# Editing a nanobody against a Bacillota anti-sigma factor antagonist

The site on this Bacillota anti-sigma factor antagonist is a mostly helical surface that mixes nonpolar side chains, small polar residues and lysines. A binder must cover the nonpolar parts without leaving polar groups buried and unpaired. No lab measurements were made: all structures and outcomes here are computed predictions.

Target sequence: MSFQIEKFIEDKKVRIVPVGDLDIVNSKGFKDEVLKLMDENQEILIDGEKLDYMDSTGLGVLISLYKKAKSTNSKLRLTKLKPNIYKLLDITGLNNVFEII

Starting nanobody: EVQLQASGGGLVQAGGSLRLSCAASGRTFRNYTDAWFRQAPGKEREFVTAIIGSGARTSYTDSVKGRFTISRDNAKNTVYLEMNSLKPEDTAVYYCATVGFPLAPSQLEPDYFLYWGQGTQVTVSS

Co-folded model of the target and the binder:
Amino acid sequence: MSFQIEKFIEDKKVRIVPVGDLDIVNSKGFKDEVLKLMDENQEILIDGEKLDYMDSTGLGVLISLYKKAKSTNSKLRLTKLKPNIYKLLDITGLNNVFEII
Amino acid sequence: EVQLQASGGGLVQAGGSLRLSCAASGRTFRNYTDAWFRQAPGKEREFVTAIIGSGARTSYTDSVKGRFTISRDNAKNTVYLEMNSLKPEDTAVYYCATVGFPLAPSQLEPDYFLYWGQGTQVTVSS
């Protein structure tokens, strides 16, 4: 499975589009990439339009990114989540933790 | 609101034992990871042990293997840490933490846990 990260940067805002499956194979790489962008930008939007699957490893990455954003006073938002991803957030209680637009 | 209350710390002689408790309330998720971390003066908070998911999987940092045991009582919504053969190096504030899904072993670090207790002091005298 080929996982890719598409990035669109405008001023201090970046839209990050994970493509494929976010699982144990690529979760660390995704985390590291987003953390670098958070160091340089104030608003991070993770766009789930091309995110087909996510497991608990990916959920853990989202938690770590959320905590980093809070500590650096950055904005982290999620958007365009597919129904299976949104359900995963709901059953784990994370739909009230993340800002989903 | 998820709240965790750690207790059971104290002063003990080297070689002694203590049992820490972490009572949880307000949990609405089902398949969680519970962990103990500790922080000695002047040091970073470090992982001690975790009980992951349904409780069949546990993980321990090397320095406590064979001496510490984590367990969970689901009826009481409480996690325990049995500490035996205590050493002065175990002196720290012990914190319990949780998150609402099973973490991978590589994710047993502070930044992957959402909810934290206030901590309980353990002091081991030589």

Numbering is sequential along each chain, rather than following an antibody scheme. The nanobody binds in the model through its CDR3 loop, which contains all edited positions from 100 to 114. Each mutant is built on the current lead, initially the starting nanobody, and compared with it.

## Tyr112Trp

Binder Tyr112 hydrogen-bonds to target Lys31 and packs against Lys31, Gly60 and Ser64. The Tyr112Trp mutant loses heavily on predicted affinity. The indole leaves Lys31 and lies against target Ser56, Thr57 and Gly60. Binder Pro102 and Gln107 lose their hydrogen bonds to the target, and binder Phe101 leaves Gly60, suggesting that the larger ring displaces the loop.

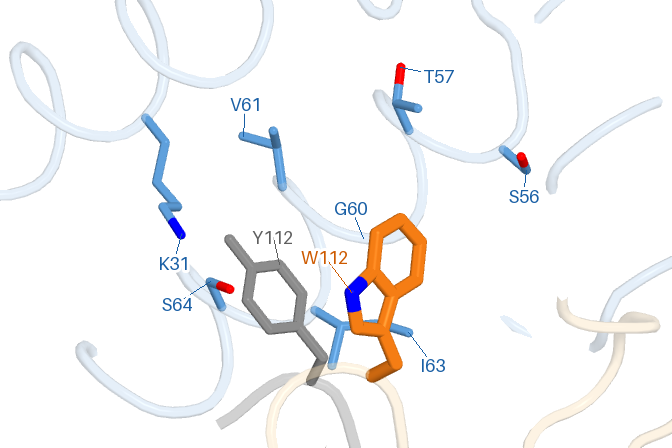
Tyr112Trp near target Lys31, Ser56, Thr57 and Gly60, with the old side chain gray, the new one orange and target residues blue. Each close-up shows one of several predicted models, with close polar atoms joined by dashes; some don't hold up in repeat predictions, and the text doesn't count them.

## Ala104Met and Tyr112Trp

Binder Ala104 only grazes target Thr57, and its edit accompanies the same replacement of Tyr112. Predicted binding is again much worse. Met104 finds no stable partner, and the tryptophan mutant's shifted and lost contacts recur, so methionine offers no apparent rescue.

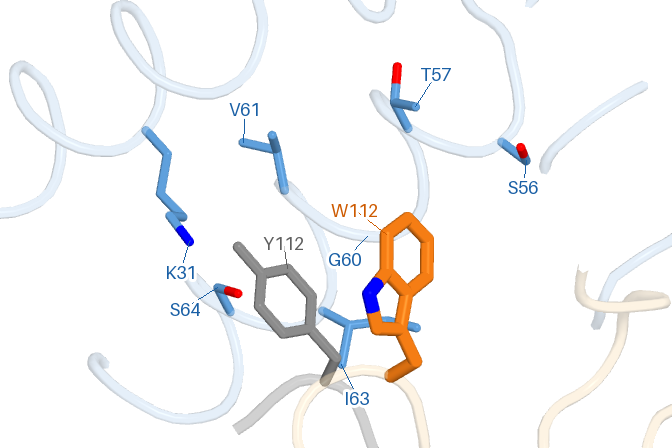
Tyr112Trp with target Lys31, Ser56, Thr57, Gly60 and Ser64.

## Pro110Ala and Tyr112Glu

Binder Pro110 hydrogen-bonds through its backbone to target Lys67, while Tyr112 reaches target Lys31. The pair weakens computed binding. Ala110 keeps the backbone bond, but Glu112 touches only target Gly60 and forms no salt bridge with Lys31. Losing tyrosine's packing and reach is the likelier cause, although neither edit is isolated.

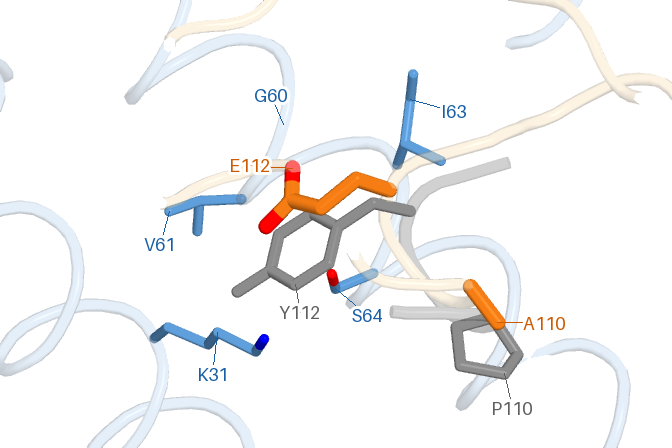
Tyr112Glu and Pro110Ala, with target Lys31, Gly60 and Ser64.

## Phe29Ser and Gly100Asn

Binder Phe29, in CDR1, and Gly100 each just brush target Thr92. With both edits, the modelled complex seems more tightly bound, and this mutant becomes the current lead. Ser29 has no lasting target contact, whereas Asn100 hydrogen-bonds to the backbone of Thr92. That bond plausibly explains the gain, but a contribution from Ser29 cannot be excluded.

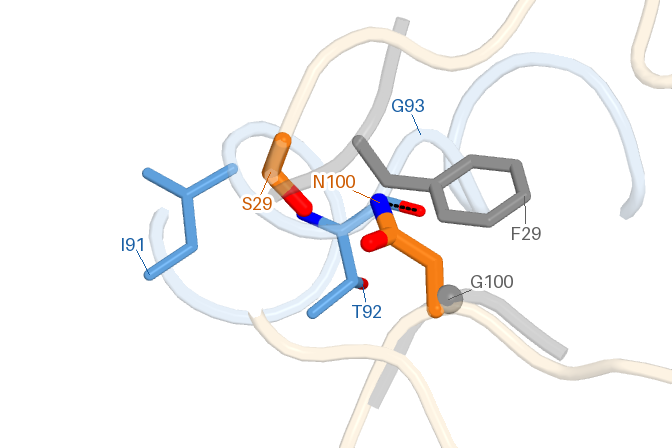
Gly100Asn and Phe29Ser, with target Ile91, Thr92 and Gly93.

## Asp111Asn

Binder Asp111 forms a salt bridge with target Lys31. Relative to the current lead, Asp111Asn makes the predicted interaction far weaker. The mutant has no reliable placement on the target. Asparagine is nearly the same size as aspartate but neutral, which points to charge as the important property.

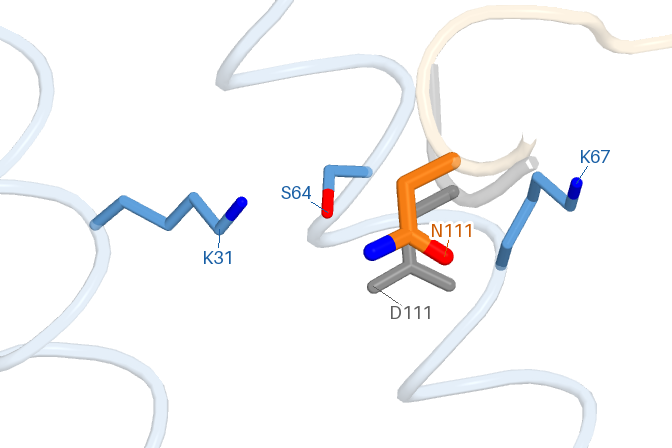
Asp111Asn with target Lys31, Ser64 and Lys67.

## Asp111Trp

This edit replaces the same partner of target Lys31 with a large aromatic residue. It is predicted to be strongly affinity-reducing, and the binding geometry becomes uncertain. Added surface apparently cannot substitute for the ion pair.

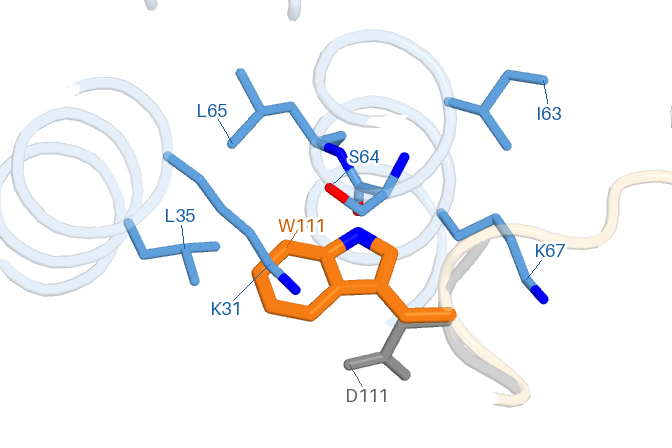
Asp111Trp overlaid on the earlier design's pose, with target Lys31, Leu35, Ser64 and Lys67.

## Phe101Tyr and Leu103Phe

Binder Phe101 rests against target Ser56, Leu59, Gly60, Ile63, Thr92 and Leu94, while Leu103 has only a glancing contact with Gly60. The double mutant loses by a wide margin on predicted affinity, with no dependable docked structure. A hydroxyl may be hard to accommodate in this largely nonpolar pocket, but the extra bulk at 103 could also be responsible.

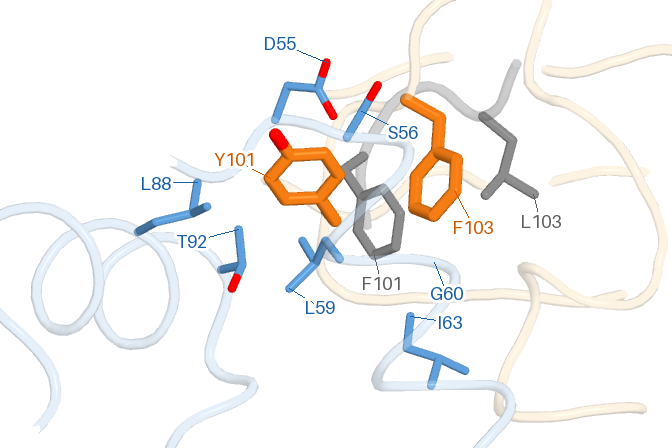
Phe101Tyr and Leu103Phe, with target Ser56, Leu59, Gly60, Ile63 and Thr92.

## Phe101Met

Here binder Phe101, in its pocket beside target Leu59 and Ile63, is replaced alone. Computed binding worsens sharply, and the nanobody's position is unresolved. Methionine is nonpolar but flexible, so the pocket probably needs the shape of a flat, rigid ring as well as hydrophobicity.

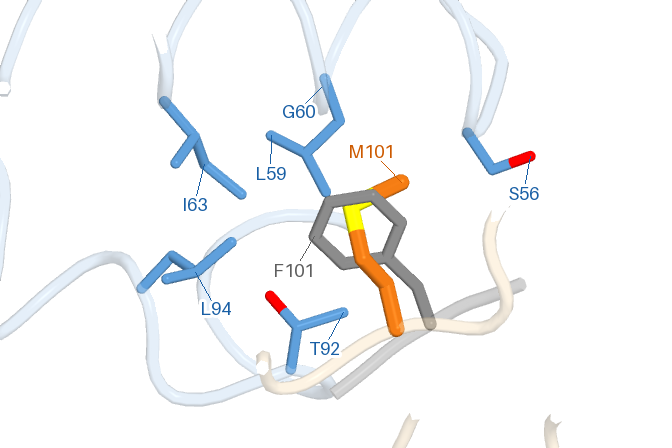
Phe101Met with target Leu59, Gly60, Ile63, Thr92 and Leu94.

## Leu103Phe

Binder Leu103, at the fringe of target Gly60, is now edited by itself. Predicted binding is weakened. Phe103 packs against Gly60, but binder Phe101 loses that contact, and the hydrogen bonds from binder Pro102 to target Ser56 and binder Tyr112 to target Lys31 disappear. The ring seems to crowd its neighbours. The loss is smaller than with Phe101Tyr included, implying that the tyrosine does additional harm.

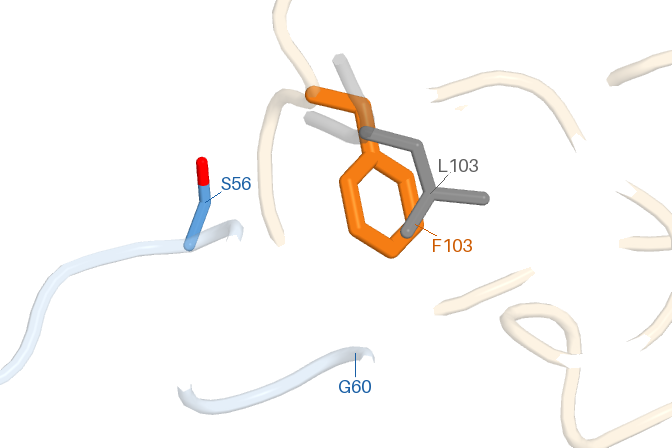
Leu103Phe with target Ser56 and Gly60.

## Asp111Ala and Tyr112Ala

Binder Asp111 and Tyr112 both engage target Lys31. With both shortened to alanine, the modelled complex seems far more loosely bound, and no convincing arrangement emerges. Removing both partners of the lysine is a likely cause, though their separate shares are unknown.

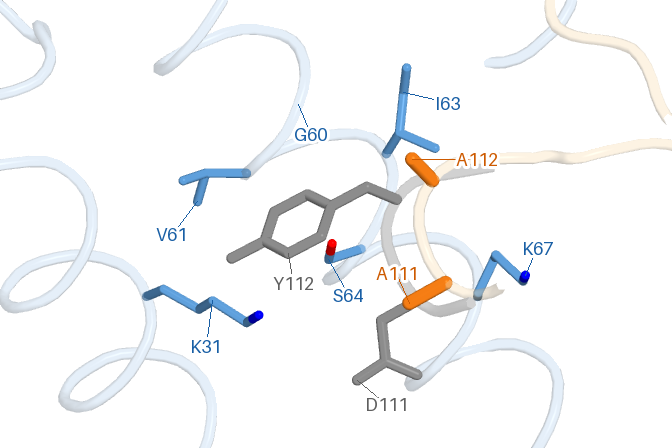
Asp111Ala and Tyr112Ala, with target Lys31, Gly60, Ser64 and Lys67.

## Phe101Asp and Phe113Met

Binder Phe101 fills the nonpolar pocket, and Phe113 hydrogen-bonds through its backbone to target Lys67. These edits make the predicted interaction much weaker, leaving the docking in doubt. Aspartate removes the ring and would be costly to bury beside target Leu59 and Ile63. The effect of Met113 cannot be separated from this.

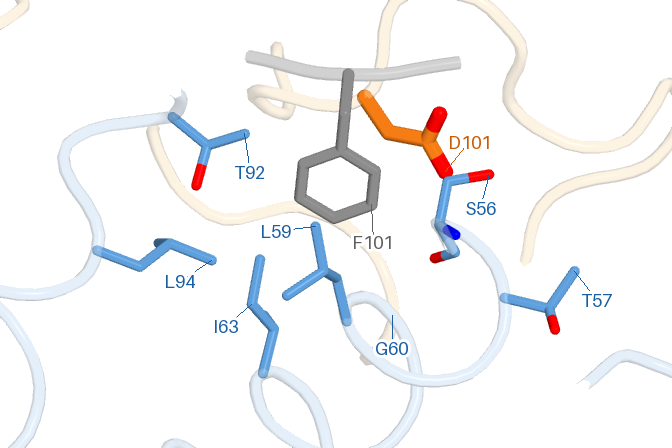
Phe101Asp overlaid on the earlier design's pose, with target Leu59, Ile63, Thr92 and Leu94.

## Phe101Ser and Phe113Tyr

The same binder residues, facing the pocket and target Lys67, become serine and tyrosine. The pair is predicted to reduce affinity greatly, and no trustworthy complex results. Serine would leave the pocket mostly empty, consistent with a need for the phenyl ring. The contribution of Tyr113 is unknown.

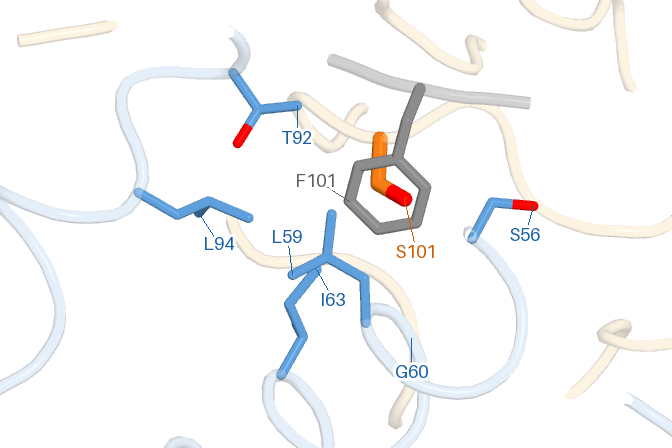
Phe101Ser with target Leu59, Gly60, Ile63, Thr92 and Leu94.

## Pro102Ile and Leu114Asp

Binder Pro102 makes a backbone hydrogen bond to target Ser56, and Leu114 lies against target Ile63, Tyr66 and Val97. This mutant falls far behind the current lead on predicted affinity and cannot be placed reliably. A carboxylate is poorly suited to leucine's nonpolar patch, although the branched Ile102 may also disturb the loop.

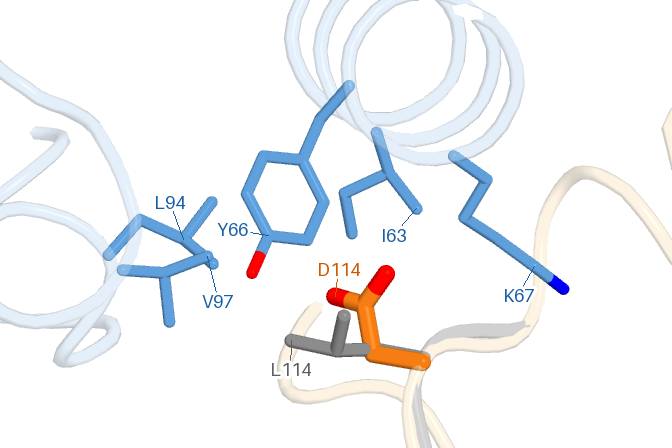
Leu114Asp overlaid on the earlier design's pose, with target Ile63, Tyr66 and Val97.

## Gly55Glu and Pro110Ala

Binder Gly55, in CDR2, makes no persistent target contact, while the Pro110 backbone bonds to target Lys67. Computed binding improves, and both edits enter the current lead. Glu55 gains no steady partner and Ala110 keeps the same bond, so the contacts do not explain the gain. Alanine's presence here supports Tyr112Glu as the cause of the earlier loss with Pro110Ala.

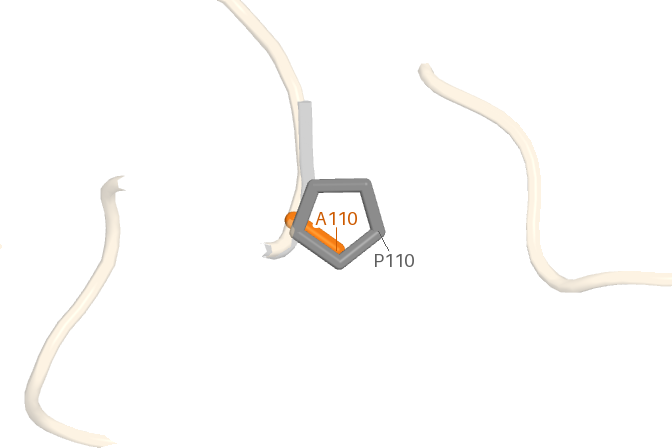
Pro110Ala, with no target residue near enough to be drawn.

## Pro102Ala

Binder Pro102, whose backbone bonds to target Ser56, is replaced on its own. Predicted binding is improved, and this mutant becomes the current lead. Ala102 retains the bond and adds no contact. Removing the proline ring may let the loop settle better, but the contacts give no direct evidence of this.

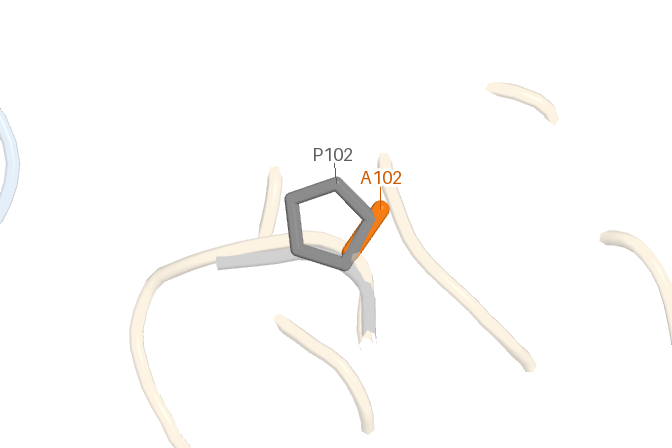
Pro102Ala, with no target residue within drawing distance.

## Asn100Lys and Tyr112Asn

Binder Asn100 packs against target Thr92 and bonds to its backbone. Tyr112 bonds to target Lys31 and covers Gly60 and Ser64. With both replaced, the modelled complex seems much more loosely bound, and its geometry is uncertain. Lysine may fail to reproduce the amide's bond, and asparagine lacks tyrosine's ring and reach. Either could account for the loss.

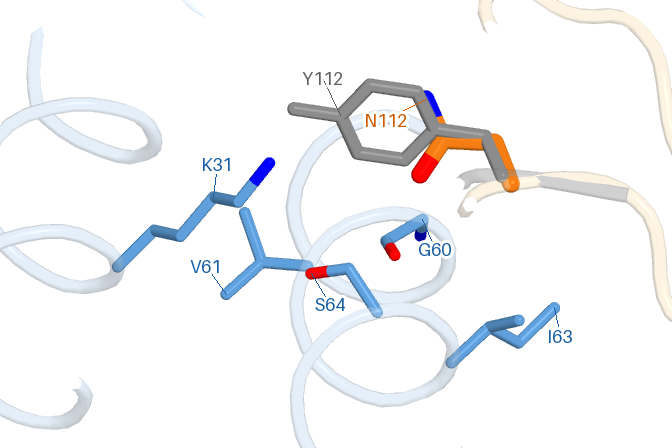
Tyr112Asn overlaid on the earlier design's pose, with target Lys31, Gly60 and Ser64.

## The resulting design and what the predictions favor

The best design carries Phe29Ser, Gly55Glu, Gly100Asn, Pro102Ala and Pro110Ala. It is predicted to bind far better than the starting nanobody, with a confidently modelled interface.

Final sequence: EVQLQASGGGLVQAGGSLRLSCAASGRTSRNYTDAWFRQAPGKEREFVTAIIGSEARTSYTDSVKGRFTISRDNAKNTVYLEMNSLKPEDTAVYYCATVNFALAPSQLEADYFLYWGQGTQVTVSS

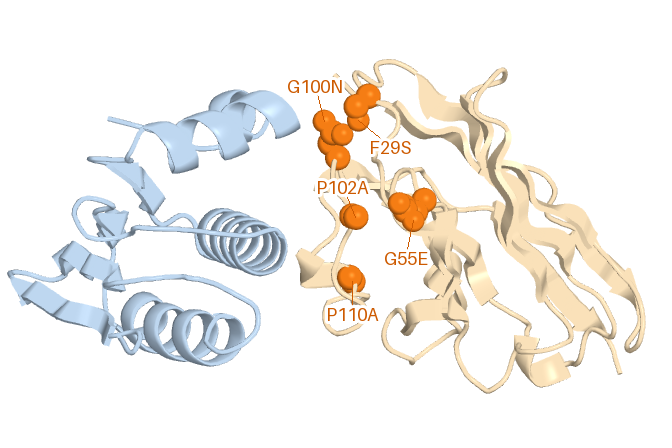
The final complex, with the target pale blue, the binder pale orange and side chains that differ from the start as orange spheres.

The predictions favor a binder with phenylalanine at 101, against target Ser56, Leu59, Ile63 and Thr92. They also favor a negative charge at 111 and tyrosine at 112, both engaging target Lys31. Evidence from paired edits supports nonpolar leucine at 114, against target Ile63, Tyr66 and Val97, and asparagine at 100, bonded to the target Thr92 backbone.

Binder positions 102, 110 and 113 bond to target Ser56 and Lys67 through their backbones. Alanine is favored at 102 and accommodated at 110. Binder Gln107, never edited, bonds to the backbone of target Thr57.

The changes to avoid, on these predictions, are replacing the phenyl ring at 101, removing the charge at 111, exchanging Tyr112 for a larger ring or a shorter side chain, and adding an aromatic ring at 103. Charge at 114 is probably also unfavorable.